The binder covers a patch on a PaaI family thioesterase from Bacteroidales, where β-strands bearing isoleucine, valine and glutamate side chains lie beside an acidic loop. The binder is a nanobody (VHH) of 112 residues, numbered sequentially along the chain rather than by an antibody scheme. All structures here are computed, as is every verdict on whether a swap strengthens, weakens or maintains binding; none is measured.

Target sequence: MEEKEHIHYDQFAKNSGIKLVEAKNGEAIAKMEIRNMHLNGLNLVHGGALFTLADFTLGAAVNSLGGAHVTMSASIHYVKSAKEGTLIGISKQVSAGRTIATYDVEIRLEATNDLIAIVRGNSFKKS

Starting nanobody: EVQLVESGGGLVQAGGSLRLSCVASGIDLLTRYLAWYRQPPGNERDWVATIIRSYTRPADSVKGRFTVSRDNAKNTLYLQMNSLEPEDTATYYCWDTDNRIWGQGTLVTVSS

At the start, most contacts come from the binder's CDR2. Its I52 rests on target I29 and I90, while its R53 forms a salt bridge with target E22 and leans on target E27. Binder S54 hydrogen-bonds to the same E22. Binder Y55 lies over target V21 and I29 and hydrogen-bonds to target E110, which binder R57 also touches. Outside CDR2, binder Y33 in CDR1 meets target I90, and framework W47 sits against target E110 and A111. Each design is built on the running best and compared with it.

The first design combines R32->L and Y33->F in CDR1 with I52->Y and R53->S in CDR2, and the predicted effect is strongly negative. No reliable binding pose emerges. Binder R32 has no lasting contact to lose, but the other swaps alter both side chains on target I90 and remove the salt bridge to target E22. The cost cannot be assigned to any one of them.

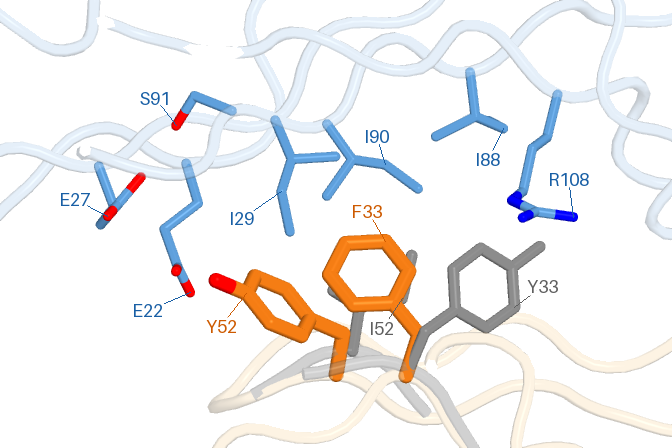
Y33->F and I52->Y, overlaid on the earlier pose near target E22, I29 and I90, with old side chains in gray, new ones in orange and target residues in blue. Dashes in these pictures mark polar contacts in a single prediction; the text counts only contacts that most of the models share.

On its own, R53->K is expected to hurt. Lysine keeps the positive charge that pairs with target E22, yet the model cannot place the binder with confidence. Charge alone is apparently insufficient, and arginine's longer reach and flat, hydrogen-bonding guanidinium group may matter too.

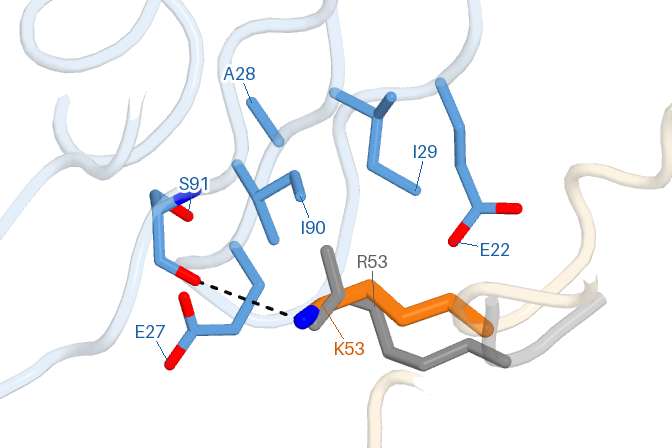
R53->K beside target E22, E27 and I29.

R57->G in CDR2, with D98->E and N99->D in CDR3, gives a design that is superior by the score and becomes the running best. Glycine only grazes target E110, where the arginine lay against it, and neither CDR3 position holds a contact before or after.

The gains appear elsewhere, as hydrogen bonds to the target's backbone: binder Y37 to A111, T50 to E110 and R53 to S91. Meanwhile binder I52 leaves target I29, and R53 gives up its salt bridge. Removing a long side chain may let the binder settle closer to the target's loop, though the three swaps are not tested separately.

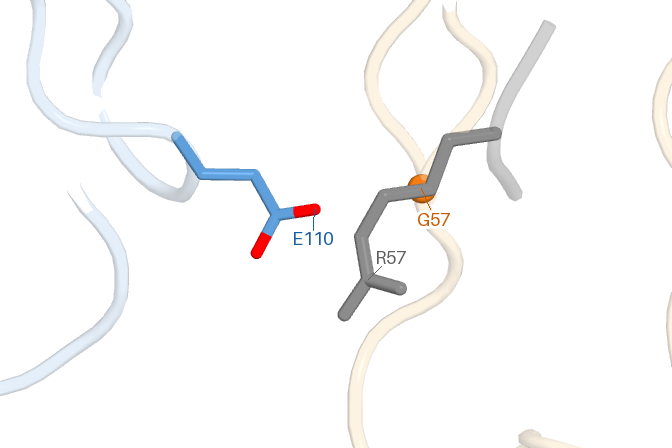
R57->G next to target E110.

With G57->K, the predicted effect is sharply negative. A lysine beside target E110 looks like a natural charge pair, but no dependable pose is found. Perhaps the new arrangement leaves little room for a long side chain here, although the starting design did accommodate arginine.

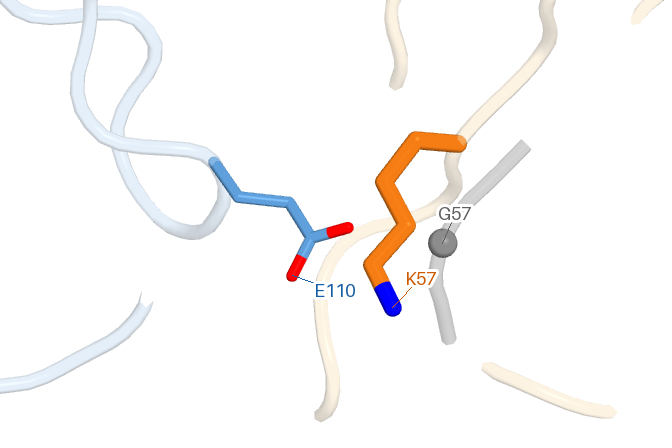
G57->K next to target E110.

R53->I is expected to hurt badly. In the running best, this arginine lies against target I29 and hydrogen-bonds to the backbone of target S91. Isoleucine could supply nonpolar surface, but it is short, branched and unable to make that bond, which may be why the pose becomes uncertain.

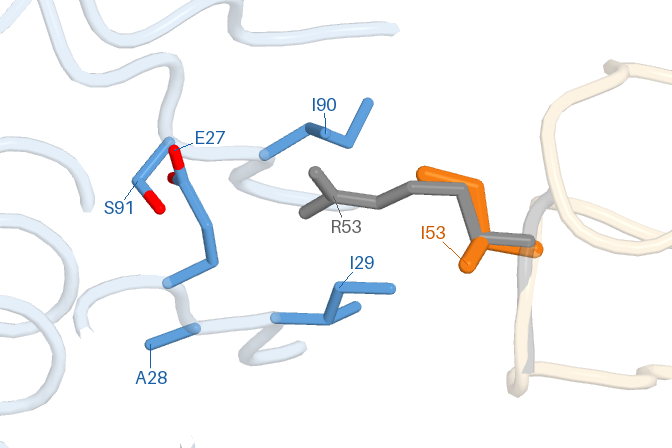
R53->I among target I29, I90 and S91.

A design carrying Y33->R, T50->S, S54->R and T97->N is far inferior by the score, and its placement is unresolved. Binder Y33 rests on target R108 at this stage, so an arginine would bring like charges together. The other swaps change hydrogen-bonding residues of the binder: T50 at the backbone of target E110, S54 at target E22 and T97, in CDR3, at target N113. Any of these could contribute.

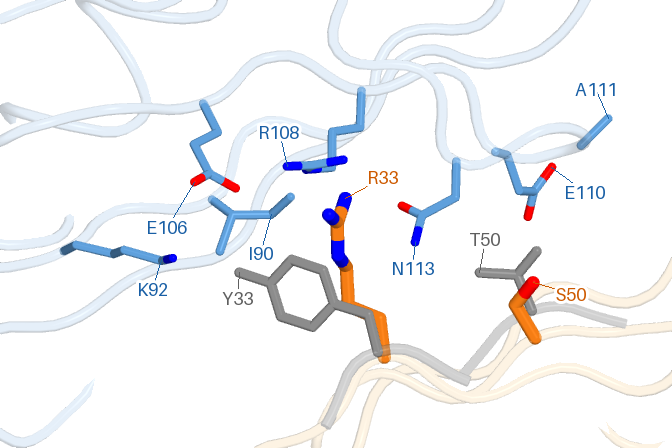
Y33->R and T50->S, superimposed on the earlier pose near target R108, E110 and N113.

Together, Y33->N, T50->H, Y55->D and G57->H are expected to hurt a great deal. The model offers no trustworthy complex. Binder Y55 spans target V21, I29 and I88 and bonds to target E110, whereas aspartate would cover little of that surface and put a negative charge beside a glutamate. That is a plausible cause, but the design also loses the ring at binder position 33 and adds bulk at 50 and 57, near the same E110.

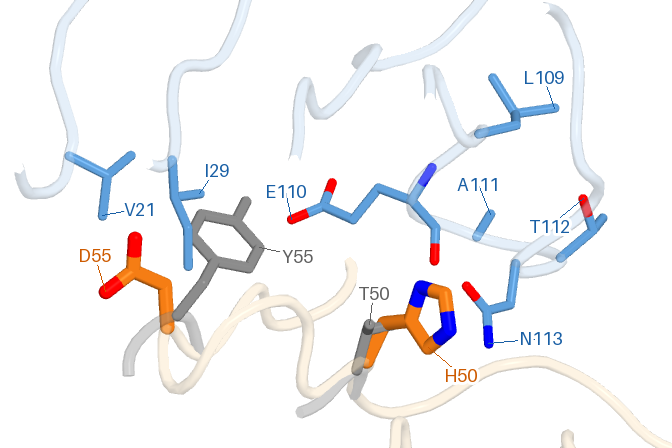
Y55->D and T50->H, overlaid on the earlier pose near target V21, I29 and E110.

For Y33->I, I52->L, R53->P and Y55->V, the predicted effect is again heavily negative. All four new side chains are nonpolar, yet the binder finds no convincing position on this partly nonpolar patch. Proline cannot replace the arginine's bond to target S91 and constrains the CDR2 backbone, while valine lacks the tyrosine's breadth and its hydroxyl for target E110. Hydrophobicity seems a poor substitute for shape and polar partners.

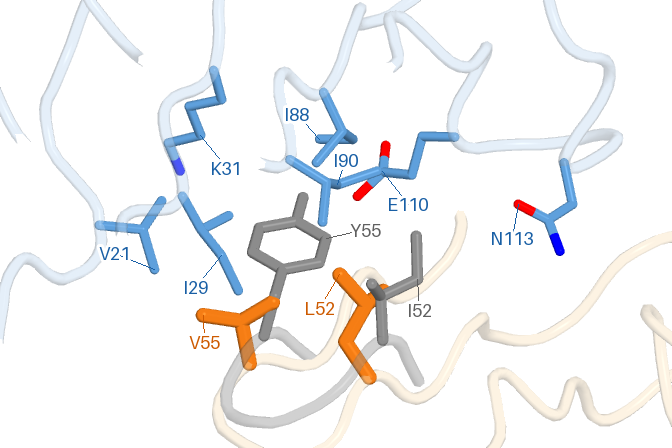
Y55->V and I52->L, placed on the earlier pose near target I29, I88, I90 and E110.

The single swap R53->E proves much inferior by the score and leaves the pose in doubt. Glutamate cannot donate a hydrogen bond to the backbone at target S91, and it brings negative charge toward target E22 and E27. Since lysine and isoleucine also fare poorly, the requirement is probably for arginine's particular combination of length, charge and hydrogen bonding.

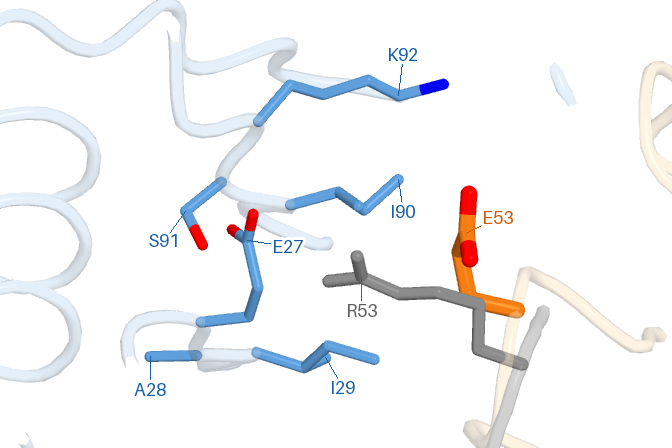
R53->E near target E27, I29 and S91.

I52->F is expected to help greatly, and this design becomes the running best. Where isoleucine reaches only target I90, phenylalanine covers both I29 and I90. A broad ring suits a pair of exposed aliphatic side chains, and burying them together likely underlies the gain.

The surrounding contacts shift as well. Binder Y33 leaves target R108 and hydrogen-bonds to the backbone of target E110. In CDR3, W95 comes to rest on target T112 and R100 forms a salt bridge with target D114. Binder R53 loses its bond to target S91 and binder Y55 moves off target I29, but the one swap more than repays those losses.

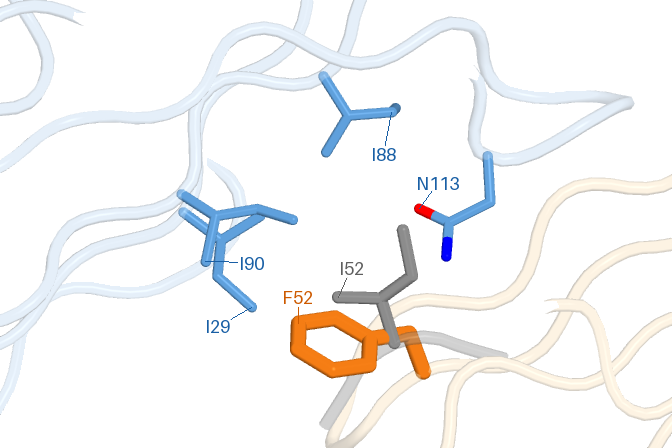
I52->F beside target I29, I88 and I90.

The combination of Y33->H, R53->Y and G57->V has a large negative predicted effect, with no well-defined pose. It changes the binder tyrosine that touches target E110 and N113, replaces the arginine lying on target I29, and adds a branched side chain near target E110. The earlier results make binder position 53 a suspect, without proving it responsible.

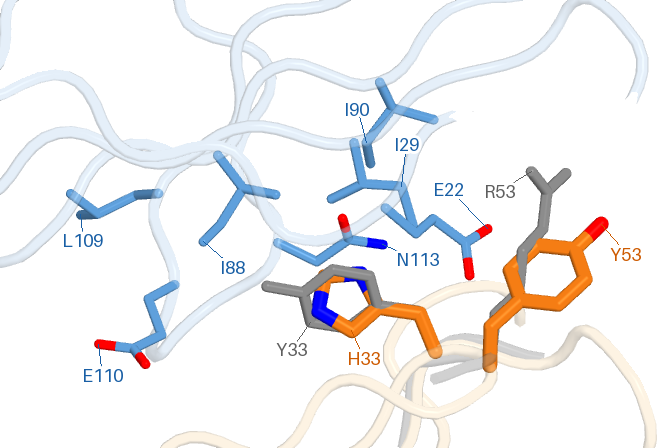
Y33->H and R53->Y, superimposed on the earlier pose near target E22, I29, E110 and N113.

Y33->L, G57->S and R100->N leave the design about level by the score, so the running best stays. Leucine still touches target N113 but cannot bond to the backbone of target E110, and asparagine drops the salt bridge to target D114. In return, the small serine hydrogen-bonds to E110, and binder T50 presses against that residue. The losses and gains may simply cancel.

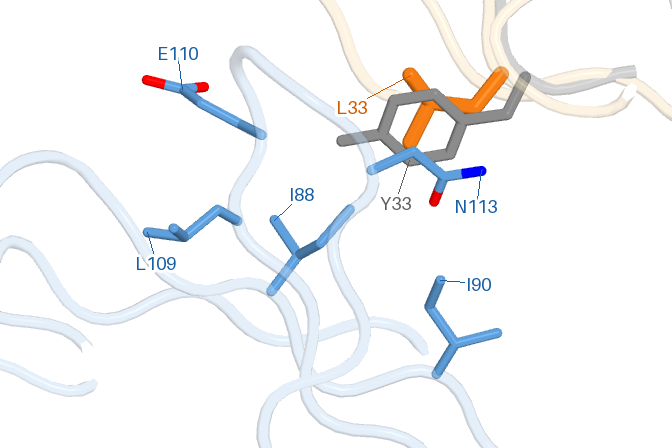
Y33->L near target I88, E110 and N113.

Y55->S alone is expected to hurt severely. The tyrosine lies across target V21, K31, I88 and E110 and hydrogen-bonds to that glutamate; with serine, the model loses its confidence in the pose. Serine retains a hydroxyl, but the ring is presumably needed both to cover the strands and to carry that hydroxyl out to its partner.

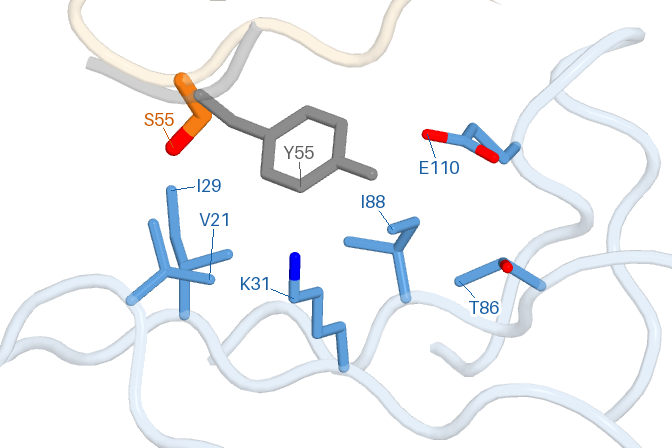
Y55->S, overlaid on the earlier pose near target V21, K31, I88 and E110.

A design with T50->G, S54->D and Y55->F is markedly inferior by the score and cannot be positioned reliably. Each swap threatens a hydrogen bond. Glycine removes the threonine side chain near the backbone of target E110, aspartate sets a negative charge against target E22, and phenylalanine keeps the ring but lacks the hydroxyl for E110. The value of that hydroxyl alone therefore remains open.

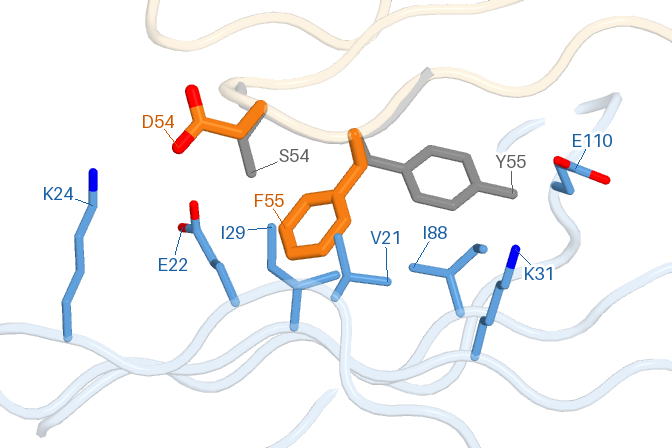
Y55->F and S54->D, placed on the earlier pose near target V21, E22 and E110.

In CDR3, T97->Q, E98->D and R100->Y have a strongly negative predicted effect, and no credible pose results. Binder T97 fits against target N113 and hydrogen-bonds to it, a geometry the longer glutamine may not reproduce. Binder E98 only brushes N113. Tyrosine removes the salt bridge to target D114, but the design with asparagine at 100 survived that loss, so it is unlikely to be the whole explanation.

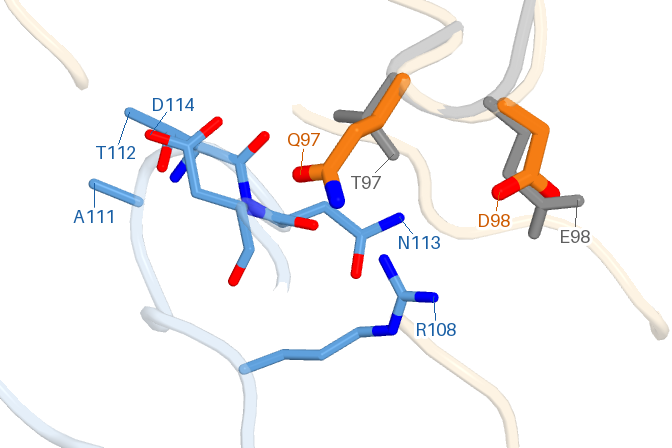
T97->Q and E98->D, superimposed on the earlier pose near target T112, N113 and D114.

L30->N, Y33->W, G57->S and R100->K are expected to make little difference, and they are not carried forward. Tryptophan keeps the backbone bond to target E110 and the contact with N113, and spreads onto target I88, I90 and R108. Serine again bonds to E110. Lysine, despite its charge, does not hold target D114, and binder position 30 stays out of contact. A wider footprint does not necessarily improve the prediction.

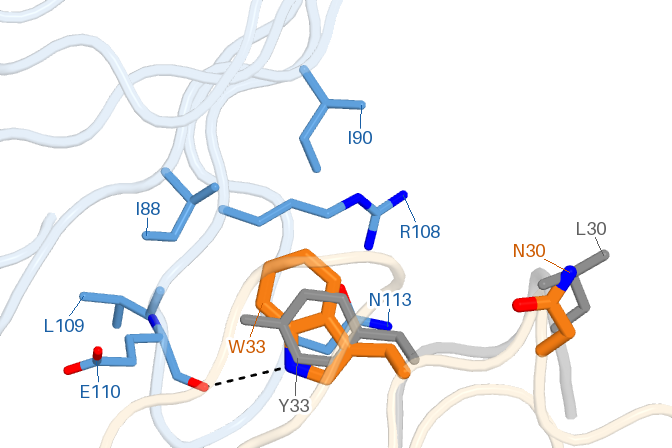
Y33->W and L30->N, with target I88, I90, R108, E110 and N113.

For Y33->M by itself, the predicted effect is roughly neutral, and the running best is unchanged. Methionine keeps the contact with target N113 and forfeits the backbone bond to target E110. Elsewhere, binder T50 settles against E110 and binder R53 regains its salt bridge with target E22. Position 33 thus appears not to need an aromatic ring.

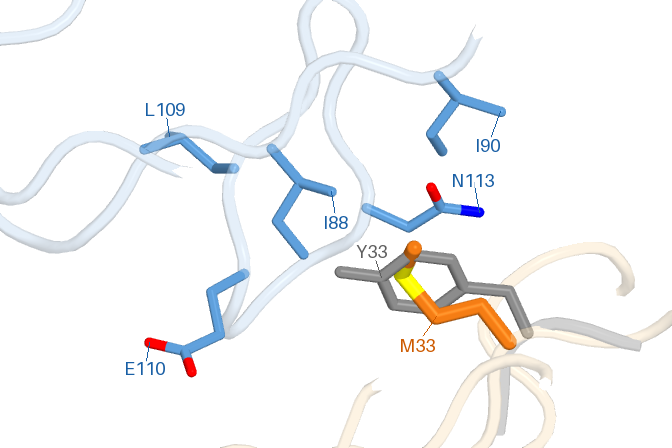
Y33->M near target I88, E110 and N113.

L30->S, T31->G, Y33->M and G57->S are expected to help, and the design becomes the running best. Methionine now touches target I88 as well as N113, and serine at 57 hydrogen-bonds to target E110. Binder T50 also lies against E110, while binder R100 adds a bond to the backbone of target T112.

Methionine alone is neutral, and serine at 57 appears in two neutral designs, so neither clearly earns the credit. The swaps at binder positions 30 and 31 make no steady contact. They might let CDR1 adopt a more suitable shape, but the contacts do not establish this.

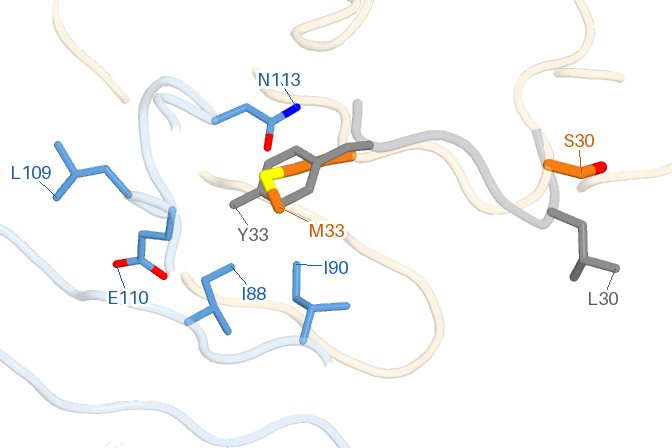
Y33->M and L30->S, with target I88, I90, E110 and N113.

This last design is the best overall, far superior to the start by the score, and its interface is predicted with confidence. It carries L30->S, T31->G, Y33->M, I52->F, R57->S (by way of glycine), D98->E and N99->D.

Final nanobody: EVQLVESGGGLVQAGGSLRLSCVASGIDLSGRMLAWYRQPPGNERDWVATIFRSYTSPADSVKGRFTVSRDNAKNTLYLQMNSLEPEDTATYYCWDTEDRIWGQGTLVTVSS

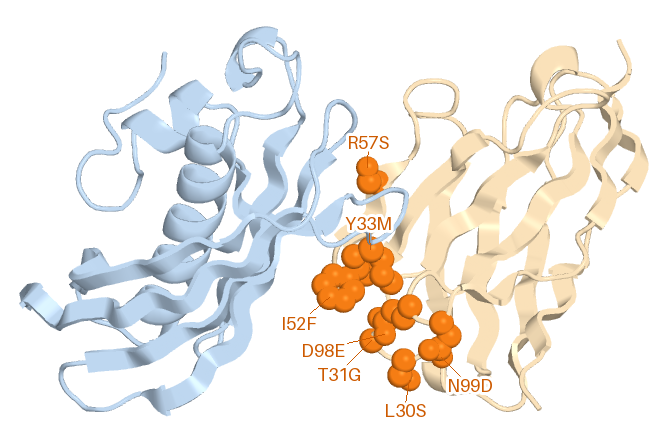
The whole final complex, with the target in pale blue, the binder in pale orange and side chains that differ from the start as orange spheres.

Against this target, the predictions favor a CDR2 that covers the nonpolar strands with rings and meets the nearby glutamates with hydroxyls. Binder position 52 does best with phenylalanine across target I29 and I90. Position 55 calls for tyrosine, lying over target V21, K31 and I88 and bonding to E110. Position 53, against target I29, favors arginine over every replacement tried, and serine at 54 supplies a bond to target E22.

Along the target's loop, the favored designs have small residues near E110: threonine at binder position 50, and serine or glycine at 57. Framework Y37 and W47 hold target A111, while CDR3 sets W95 on target T112, T97 on N113 and R100 on D114, though that salt bridge can be traded for other contacts. Binder position 33 is more forgiving, accepting methionine, leucine, tyrosine or tryptophan. Binder D60 remains close to target E33, a like-charge pairing that no design tests.

The predictions argue against replacing R53, shrinking Y55 or putting lysine at 57. With less certainty, they also discourage adding acidic side chains to CDR2 near the target's glutamates and changing several hydrogen-bonding residues at once.